The target is a DNA-binding protein from Bacillota, possibly a single domain of it.

Target sequence: MQKIKVCNSLAKIRKSKGYTQIQLSELTGISQQYISSVERGIIVPTIQRAIQLAEVLGECYGNIFYKCIKG

Starting minibinder sequence: SEEELEAAGLADPRENRELLLAMIELNNRADELKRAGSRSARRELRRMLRRARRRFSGAARRIYEAAHRDAMRRLQ

Predicted complex (target, then binder):
């Protein structure tokens, strides 16, 4: 049975902008462990944190987080 | 914004995920309609709002409504 999930390109976009996880953590106030967990798909960020990450990266959150289907 | 920060207090992770998905869809659809120059863009966004109001209540609905207002402003 297929389920709709929130997927992300956070690691790709972060690296393309030249940020380490630690640097992104410092700029947003979000822990490095939280950022790592989001990038690996272990957790879905809160709406506030999704927006914070997007703002620092200069991207719309809809370009970083997207709907995907996982079986 | 402050409304979005208050919304970050949603206690239910499932509701947070569902709302985030809906907001992603709204933002992406609005951008698509703007790029296409669609004359029906506002009508379509209003339809999306009606569906969201049936799906979400309380804080989640207010968050979606704020995002919808932002999307409508971007069409102008």
């Amino acid at each position: 049975m297929q389920k709709i999930k929130v997927c992300n390109s956070l690691a790709k976009i972060r690296k393309s902008k030249g940020y380490t996880q630690i640097q992104l953590s410092e700029l947003t106030g979000i822990s490095q462990q939280y950022i790592s967990s989001v990038e690996r798909g272990i957790i879905v960020p809160t709406i506030q944190r999704a927006i914070q990450l997007a703002e620092v990266l200069g991207e719309c959150y809809g370009n970083i987080f997207y709907k995907c289907i996982k079986g | 914004s402050e409304e979005e920060l208050e919304a970050a207090g949603l206690a239910d992770p499932r509701e947070n995920r569902e709302l985030l998905l809906a907001m992603i869809e709204l933002n992406n659809r609005a951008d698509e309609l703007k790029r296409a120059g669609s004359r029906s863009a506002r009508r379509e966004l209003r339809r999306m709002l009606r569906r969201a109001r049936r799906r979400f209540s309380g804080a989640a609905r207010r968050i979606y409504e704020a995002a919808h207002r932002d999307a409508m402003r971007r069409l102008q």

All structures and binding changes described here came from computational prediction, and none was measured in the lab.

## Trial 1: E3L

The substitution E3L improved predicted binding. Glu3, in the binder's first helix, had made no consistent contact, whereas Leu3 rested against the target's Ile51. The binder's Ala7 also met the target's Ile47 and Gln48, although its Ile24 lost contact with the target's Tyr61 and its Glu4 came near the like-charged Glu55. Covering an exposed isoleucine with a nonpolar side chain probably outweighed those costs. This design became the parent sequence.

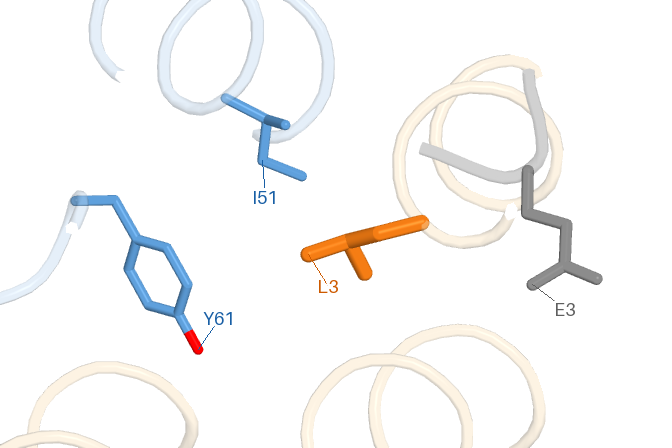
E3L near the target's Ile51 and Tyr61, with the old binder laid onto the new pose, the old side chain gray, the new one orange and target residues blue. The close-ups each come from a single predicted structure, whose polar contacts are dashed; only those that persist from model to model count as bonds in the text.

## Trial 2: A8Y and M23V

Together, A8Y and M23V sharply reduced predicted binding. Ala8 had only grazed the target's Gln48, while Met23, in the second helix, had lain against the target's Ile47 and Tyr61. The variant could not be placed reliably on the target. A short, branched valine may not reach as far as methionine, or tyrosine may crowd the interface, but the two effects could not be separated.

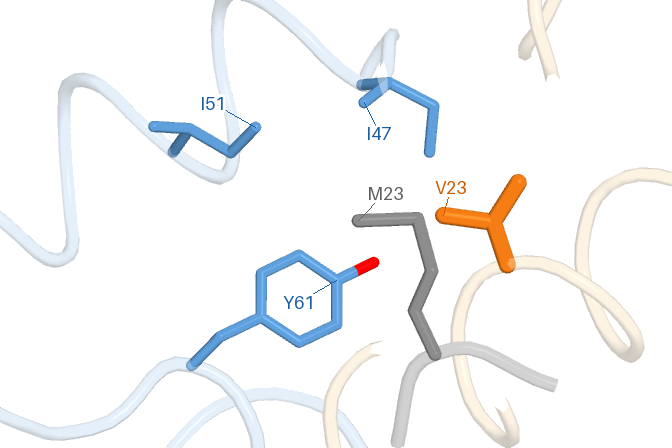
M23V beside the target's Ile47, Ile51 and Tyr61.

## Trial 3: E2L

Predicted binding was reduced by E2L. Glu2 had no stable partner, and Leu2 reached the target's Ile51, which the binder's Leu3 already touched. The new contact looked favorable and did not explain the decline.

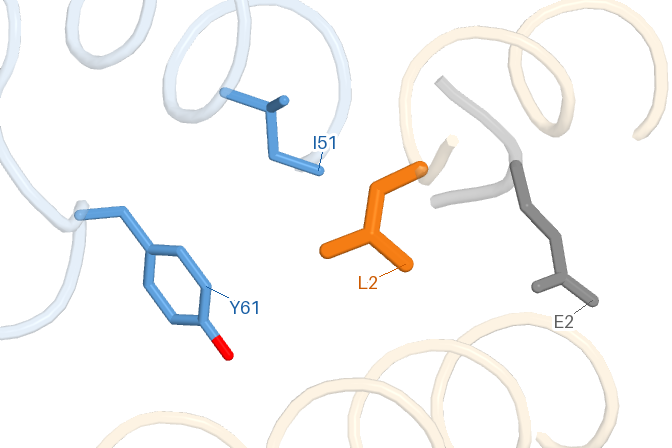
E2L near the target's Ile51 and Tyr61, with the old binder laid onto the new pose.

## Trial 4: D31N

D31N left predicted binding essentially unchanged. Neither aspartate nor asparagine at this second-helix position engaged the target consistently, so removing the charge apparently mattered little. The parent sequence kept Asp31.

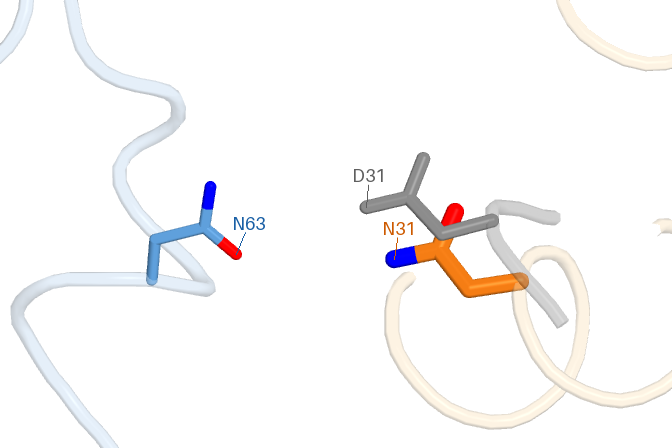
D31N near the target's Asn63.

## Trial 5: E4N and M23R

With E4N and M23R, predicted binding was greatly reduced. Glu4 had touched the target's Ile51 and Gln52 while sitting near Glu55, and Met23 had covered Ile47 and Tyr61. No dependable model of the complex emerged. Asparagine should have relieved the charge repulsion, whereas arginine brought a charge to a nonpolar patch. Suspicion therefore fell on losing Met23, as in trial 2, though neither trial changed it alone.

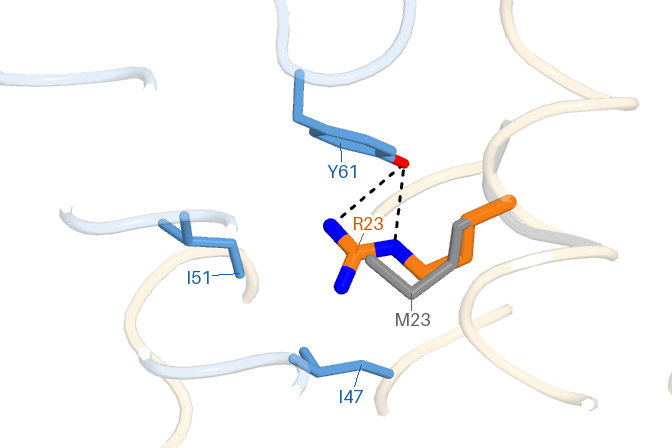
M23R beside the target's Ile47, Ile51 and Tyr61.

## Trial 6: L3K

L3K reduced predicted binding. Lysine did not maintain leucine's contact with the target's Ile51. The binder's Ala7 and Asn16 also lost side-chain contact with the target's Ile47, and its Arg17 lost a hydrogen bond to the backbone of the target's Ile4. A new salt bridge from the binder's Glu25 to the target's Lys67 did not compensate. Like the original glutamate, lysine seemed too polar to settle against Ile51.

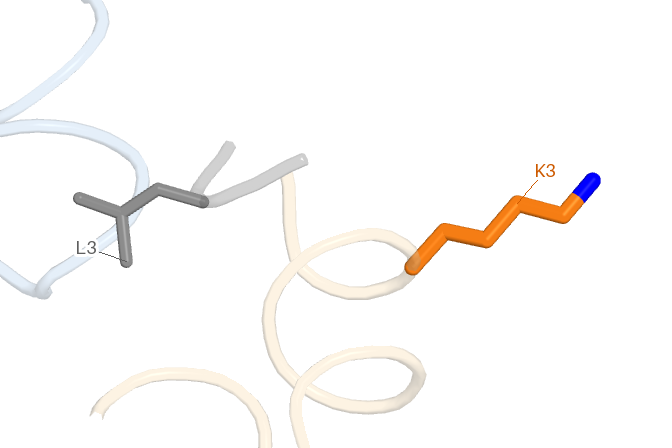
L3K, with the old binder laid onto the new pose and no target residue close enough to be drawn.

## Trial 7: D31E

After D31E, predicted binding was about the same. The longer glutamate found no lasting partner on the target, just as aspartate had found none. Position 31 appeared to lie outside the working interface, and the substitution was not kept.

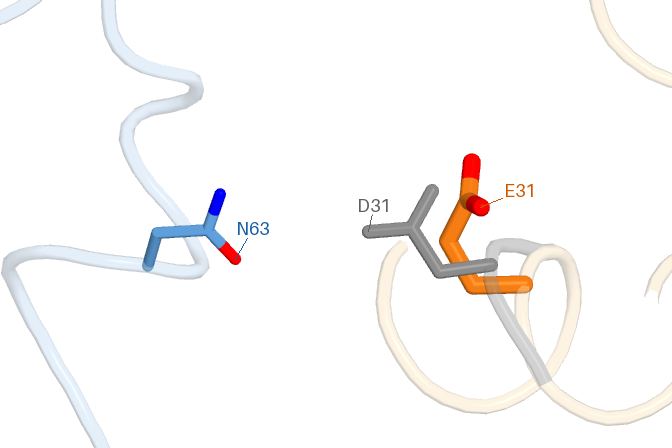
D31E near the target's Asn63.

## Trial 8: N16S

N16S caused a large reduction in predicted binding. Asn16, in the second helix, had hydrogen-bonded to the backbone of the target's Pro45 and Ile47 and nestled against Thr46 and Ile47. Serine kept only the bond to Ile47. The binder's Ala7 also left Ile47, while the salt bridge from its Glu25 to the target's Lys67 reappeared.

An asparagine amide can donate and accept hydrogen bonds through separate atoms, letting it bridge neighboring backbone groups. The shorter serine probably could not span this site.

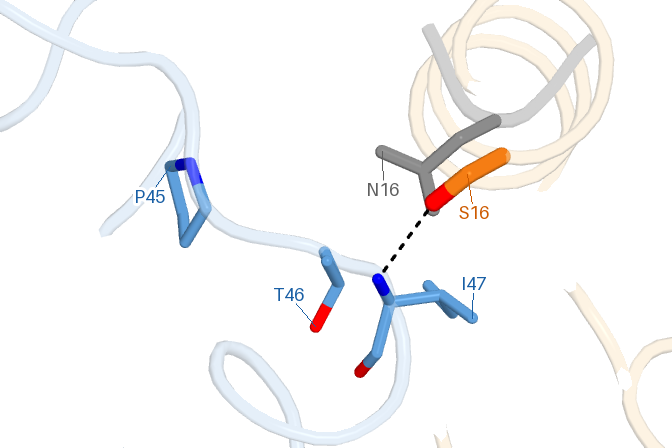
N16S beside the target's Pro45, Thr46 and Ile47.

## Trial 9: R17W

Predicted binding fell with R17W. Arg17 had donated a hydrogen bond to the backbone of Ile4, in a target strand. Tryptophan instead leaned against the target's Ile4 and Val44, and the binder's Glu25 again paired with the target's Lys67. The added nonpolar contact apparently did not make up for the lost backbone bond.

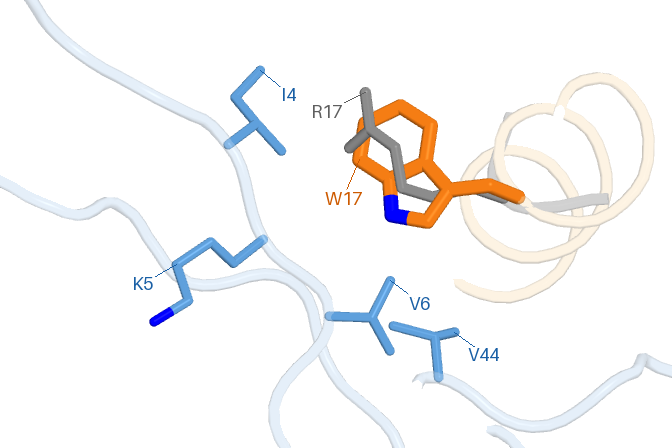
R17W near the target's Ile4, Lys5, Val6 and Val44.

## Trial 10: L3A

The substitution L3A reduced predicted binding. Alanine failed to hold leucine's contact with the target's Ile51. Being nonpolar was evidently not enough here, and a methyl group was probably too short to reach.

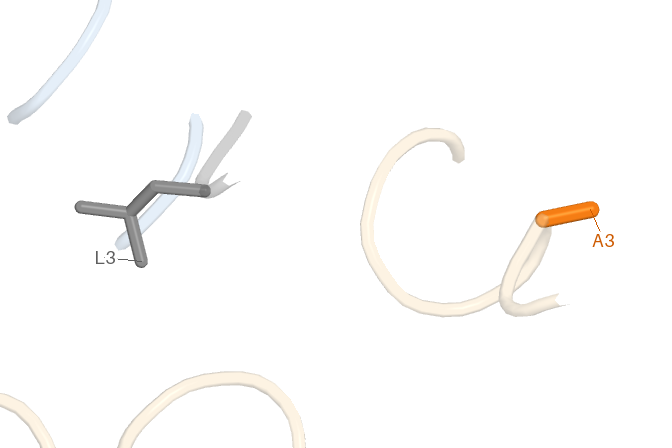
L3A, with the old binder laid onto the new pose and no target residue close enough to be drawn.

## Trial 11: L3F

L3F also reduced predicted binding. Phenylalanine still touched the target's Ile51, so no missing contact accounted for the result. Its flat, rigid ring may have fitted less well than branched leucine, which had now outperformed glutamate, lysine, alanine and phenylalanine at this position.

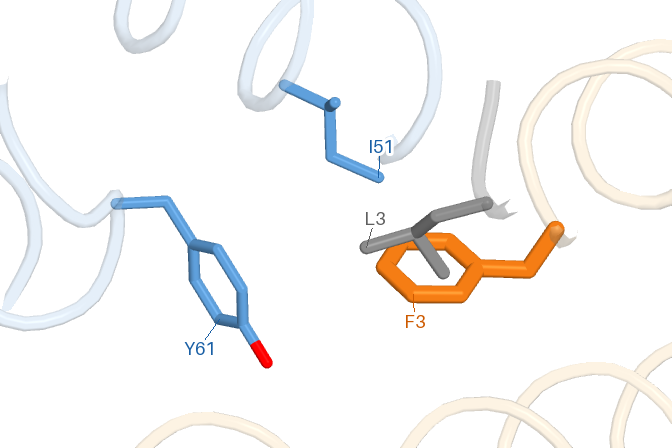
L3F near the target's Ile51 and Tyr61.

## Trial 12: S1N

With S1N, predicted binding was reduced. Both serine and asparagine, at the binder's amino terminus, hydrogen-bonded to the target's Glu55. The contacts offered no clear explanation for the difference.

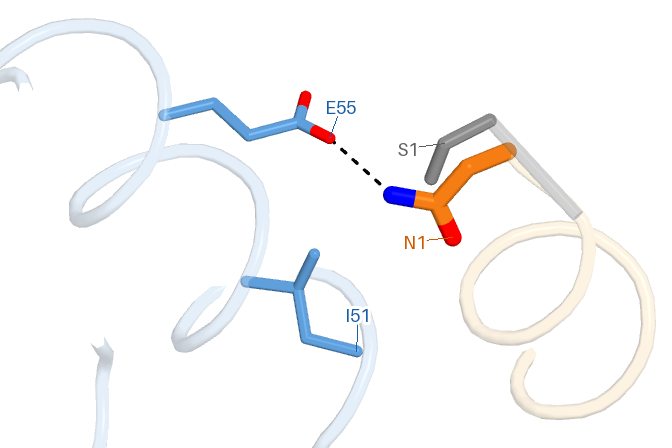
S1N near the target's Ile51 and Glu55.

## Trial 13: N27A

N27A improved predicted binding. Asn27, in the second helix, had touched the target's Cys60 and Tyr61, and alanine retained only the contact with Tyr61. Fewer contacts were thus no disadvantage. Alanine favors a helix, and it may also have avoided the cost of burying an amide that had no hydrogen-bond partner on the target. The parent sequence now carried E3L and N27A.

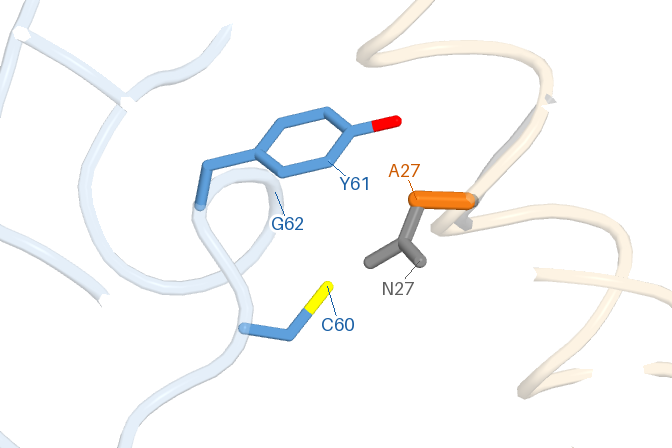
N27A beside the target's Cys60, Tyr61 and Gly62.

## Trial 14: L21Q and N28F

Predicted binding dropped steeply when L21Q and N28F were combined. Leu21 had sat against Ile4, Val6 and Lys67 on the target's strands, while Asn28 had merely brushed the target's Gly62 and Asn63. The variant's position on the target was uncertain. Polar glutamine may have suited the largely nonpolar strand surface poorly, or phenylalanine may have been too bulky, but neither was tested separately.

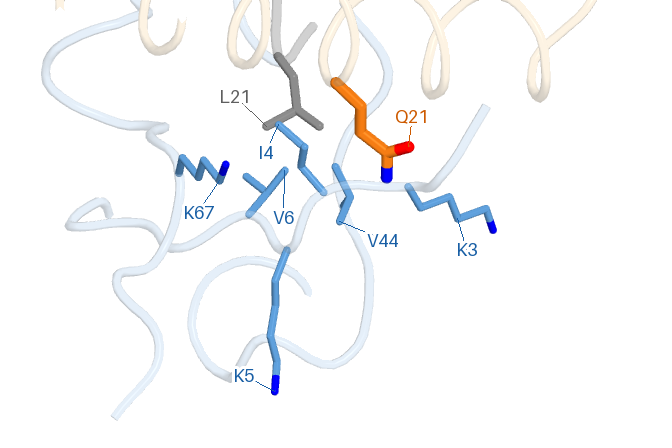
L21Q near the target's Lys3, Ile4, Lys5, Val6, Val44 and Lys67.

## Trial 15: S1Y

S1Y reduced predicted binding. Tyrosine gave up serine's hydrogen bond to the target's Glu55 and only skimmed Ile51 and Glu55. The binder's Glu4 also lost its hydrogen bond and other contact with the target's Gln52, and its Arg17 lost the bond to the target's Ile4 backbone. Since asparagine had fared worse than serine even with the Glu55 bond intact, small size may have mattered here.

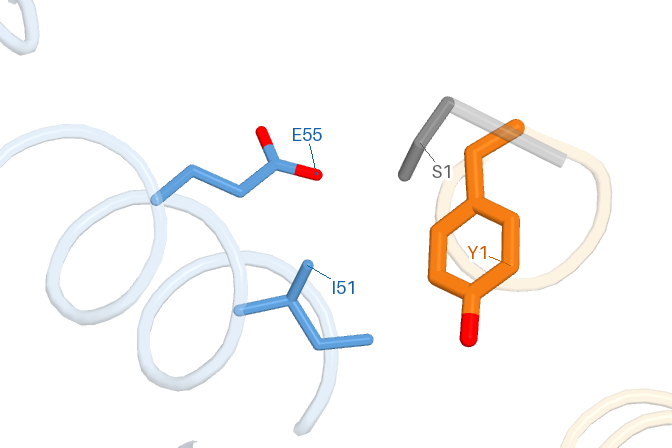
S1Y near the target's Ile51 and Glu55.

## Trial 16: E2L and E6A

The pair E2L and E6A improved predicted binding. Neither glutamate had engaged the target consistently. Now Leu2 met the target's Ile51, Ala6 lay against Ile47 and Gln48, and the binder's Leu3 also reached Gln48. In the second helix, Ile24 contacted the target's Gly62, and Asn28 hydrogen-bonded to that glycine's backbone. The binder's Ser1 and Glu4 let go of the target's Glu55 and Gln52, respectively.

A smaller, uncharged residue at position 6 may have let the first helix settle more snugly. However, E6A was never tested alone, and E2L had reduced predicted binding in an earlier parent sequence lacking N27A, so the credit belonged to the combination. Both substitutions were carried forward.

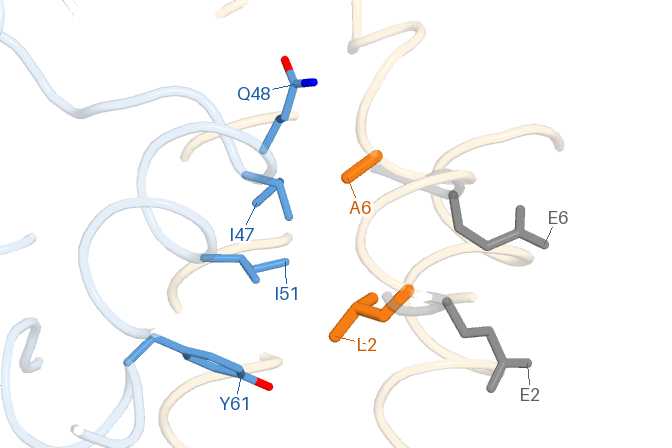
E6A and E2L near the target's Ile47, Gln48, Ile51 and Tyr61.

## Trial 17: L20K

L20K severely reduced predicted binding. Leu20 had fitted against the target's Val6 and Ile47, between a strand and a helix. With lysine, the modelled complex was no longer trustworthy. Placing a charge between these nonpolar side chains probably disrupted the core of the interface, and Leu20 was retained.

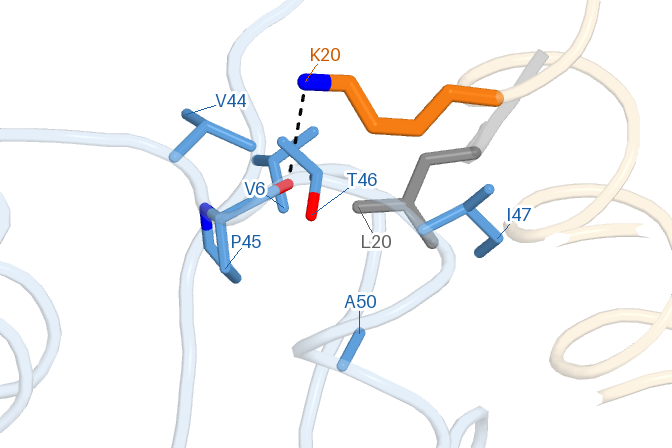
L20K among the target's Val6, Val44, Pro45, Thr46, Ile47 and Ala50.

## The final design

The best design was that of trial 16, carrying E2L, E3L, E6A and N27A. Its interface was modelled with confidence, and its predicted binding was far better than that of the starting design.

Final sequence: SLLELAAAGLADPRENRELLLAMIELANRADELKRAGSRSARRELRRMLRRARRRFSGAARRIYEAAHRDAMRRLQ

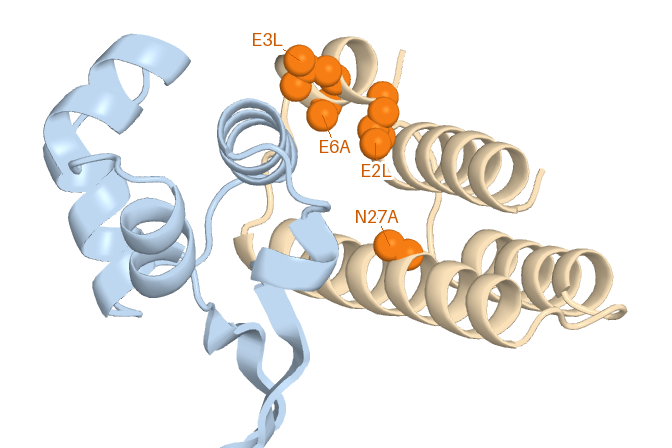
The final complex, with the target pale blue, the binder pale orange and the side chains that differ from the start as orange spheres.

## What this target wants from a binder

The predictions favored a nonpolar face on the binder's second helix. Leu19, Leu20 and Met23 covered the target's Ile47, with Leu20 also reaching Val6 and Met23 reaching Tyr61. Leu21 met the target's Ile4, Val6 and Lys67, and Ile24 met Gly62, Phe65 and Tyr66. Only position 20 among these was tested alone, and positions 19 and 24 were never varied.

Polar residues were favored where they bonded to the target's backbone, above all Asn16 to Pro45 and Ile47. Arginine was preferred to tryptophan at position 17, and Asn28 bonded to the target's Gly62. Small alanine suited position 27, beside the target's Tyr61. On the first helix, the predictions favored Leu3 against the target's Ile51, joined by Leu2 and Ala6 as a pair.

The predictions argued against a charge at position 3 or 20, a shorter side chain at 16, a larger one at 1 and, less certainly, replacing Leu21 or Met23. Conservative changes at position 31 made little difference, and the salt bridge to the target's Lys67 never made up for losses elsewhere.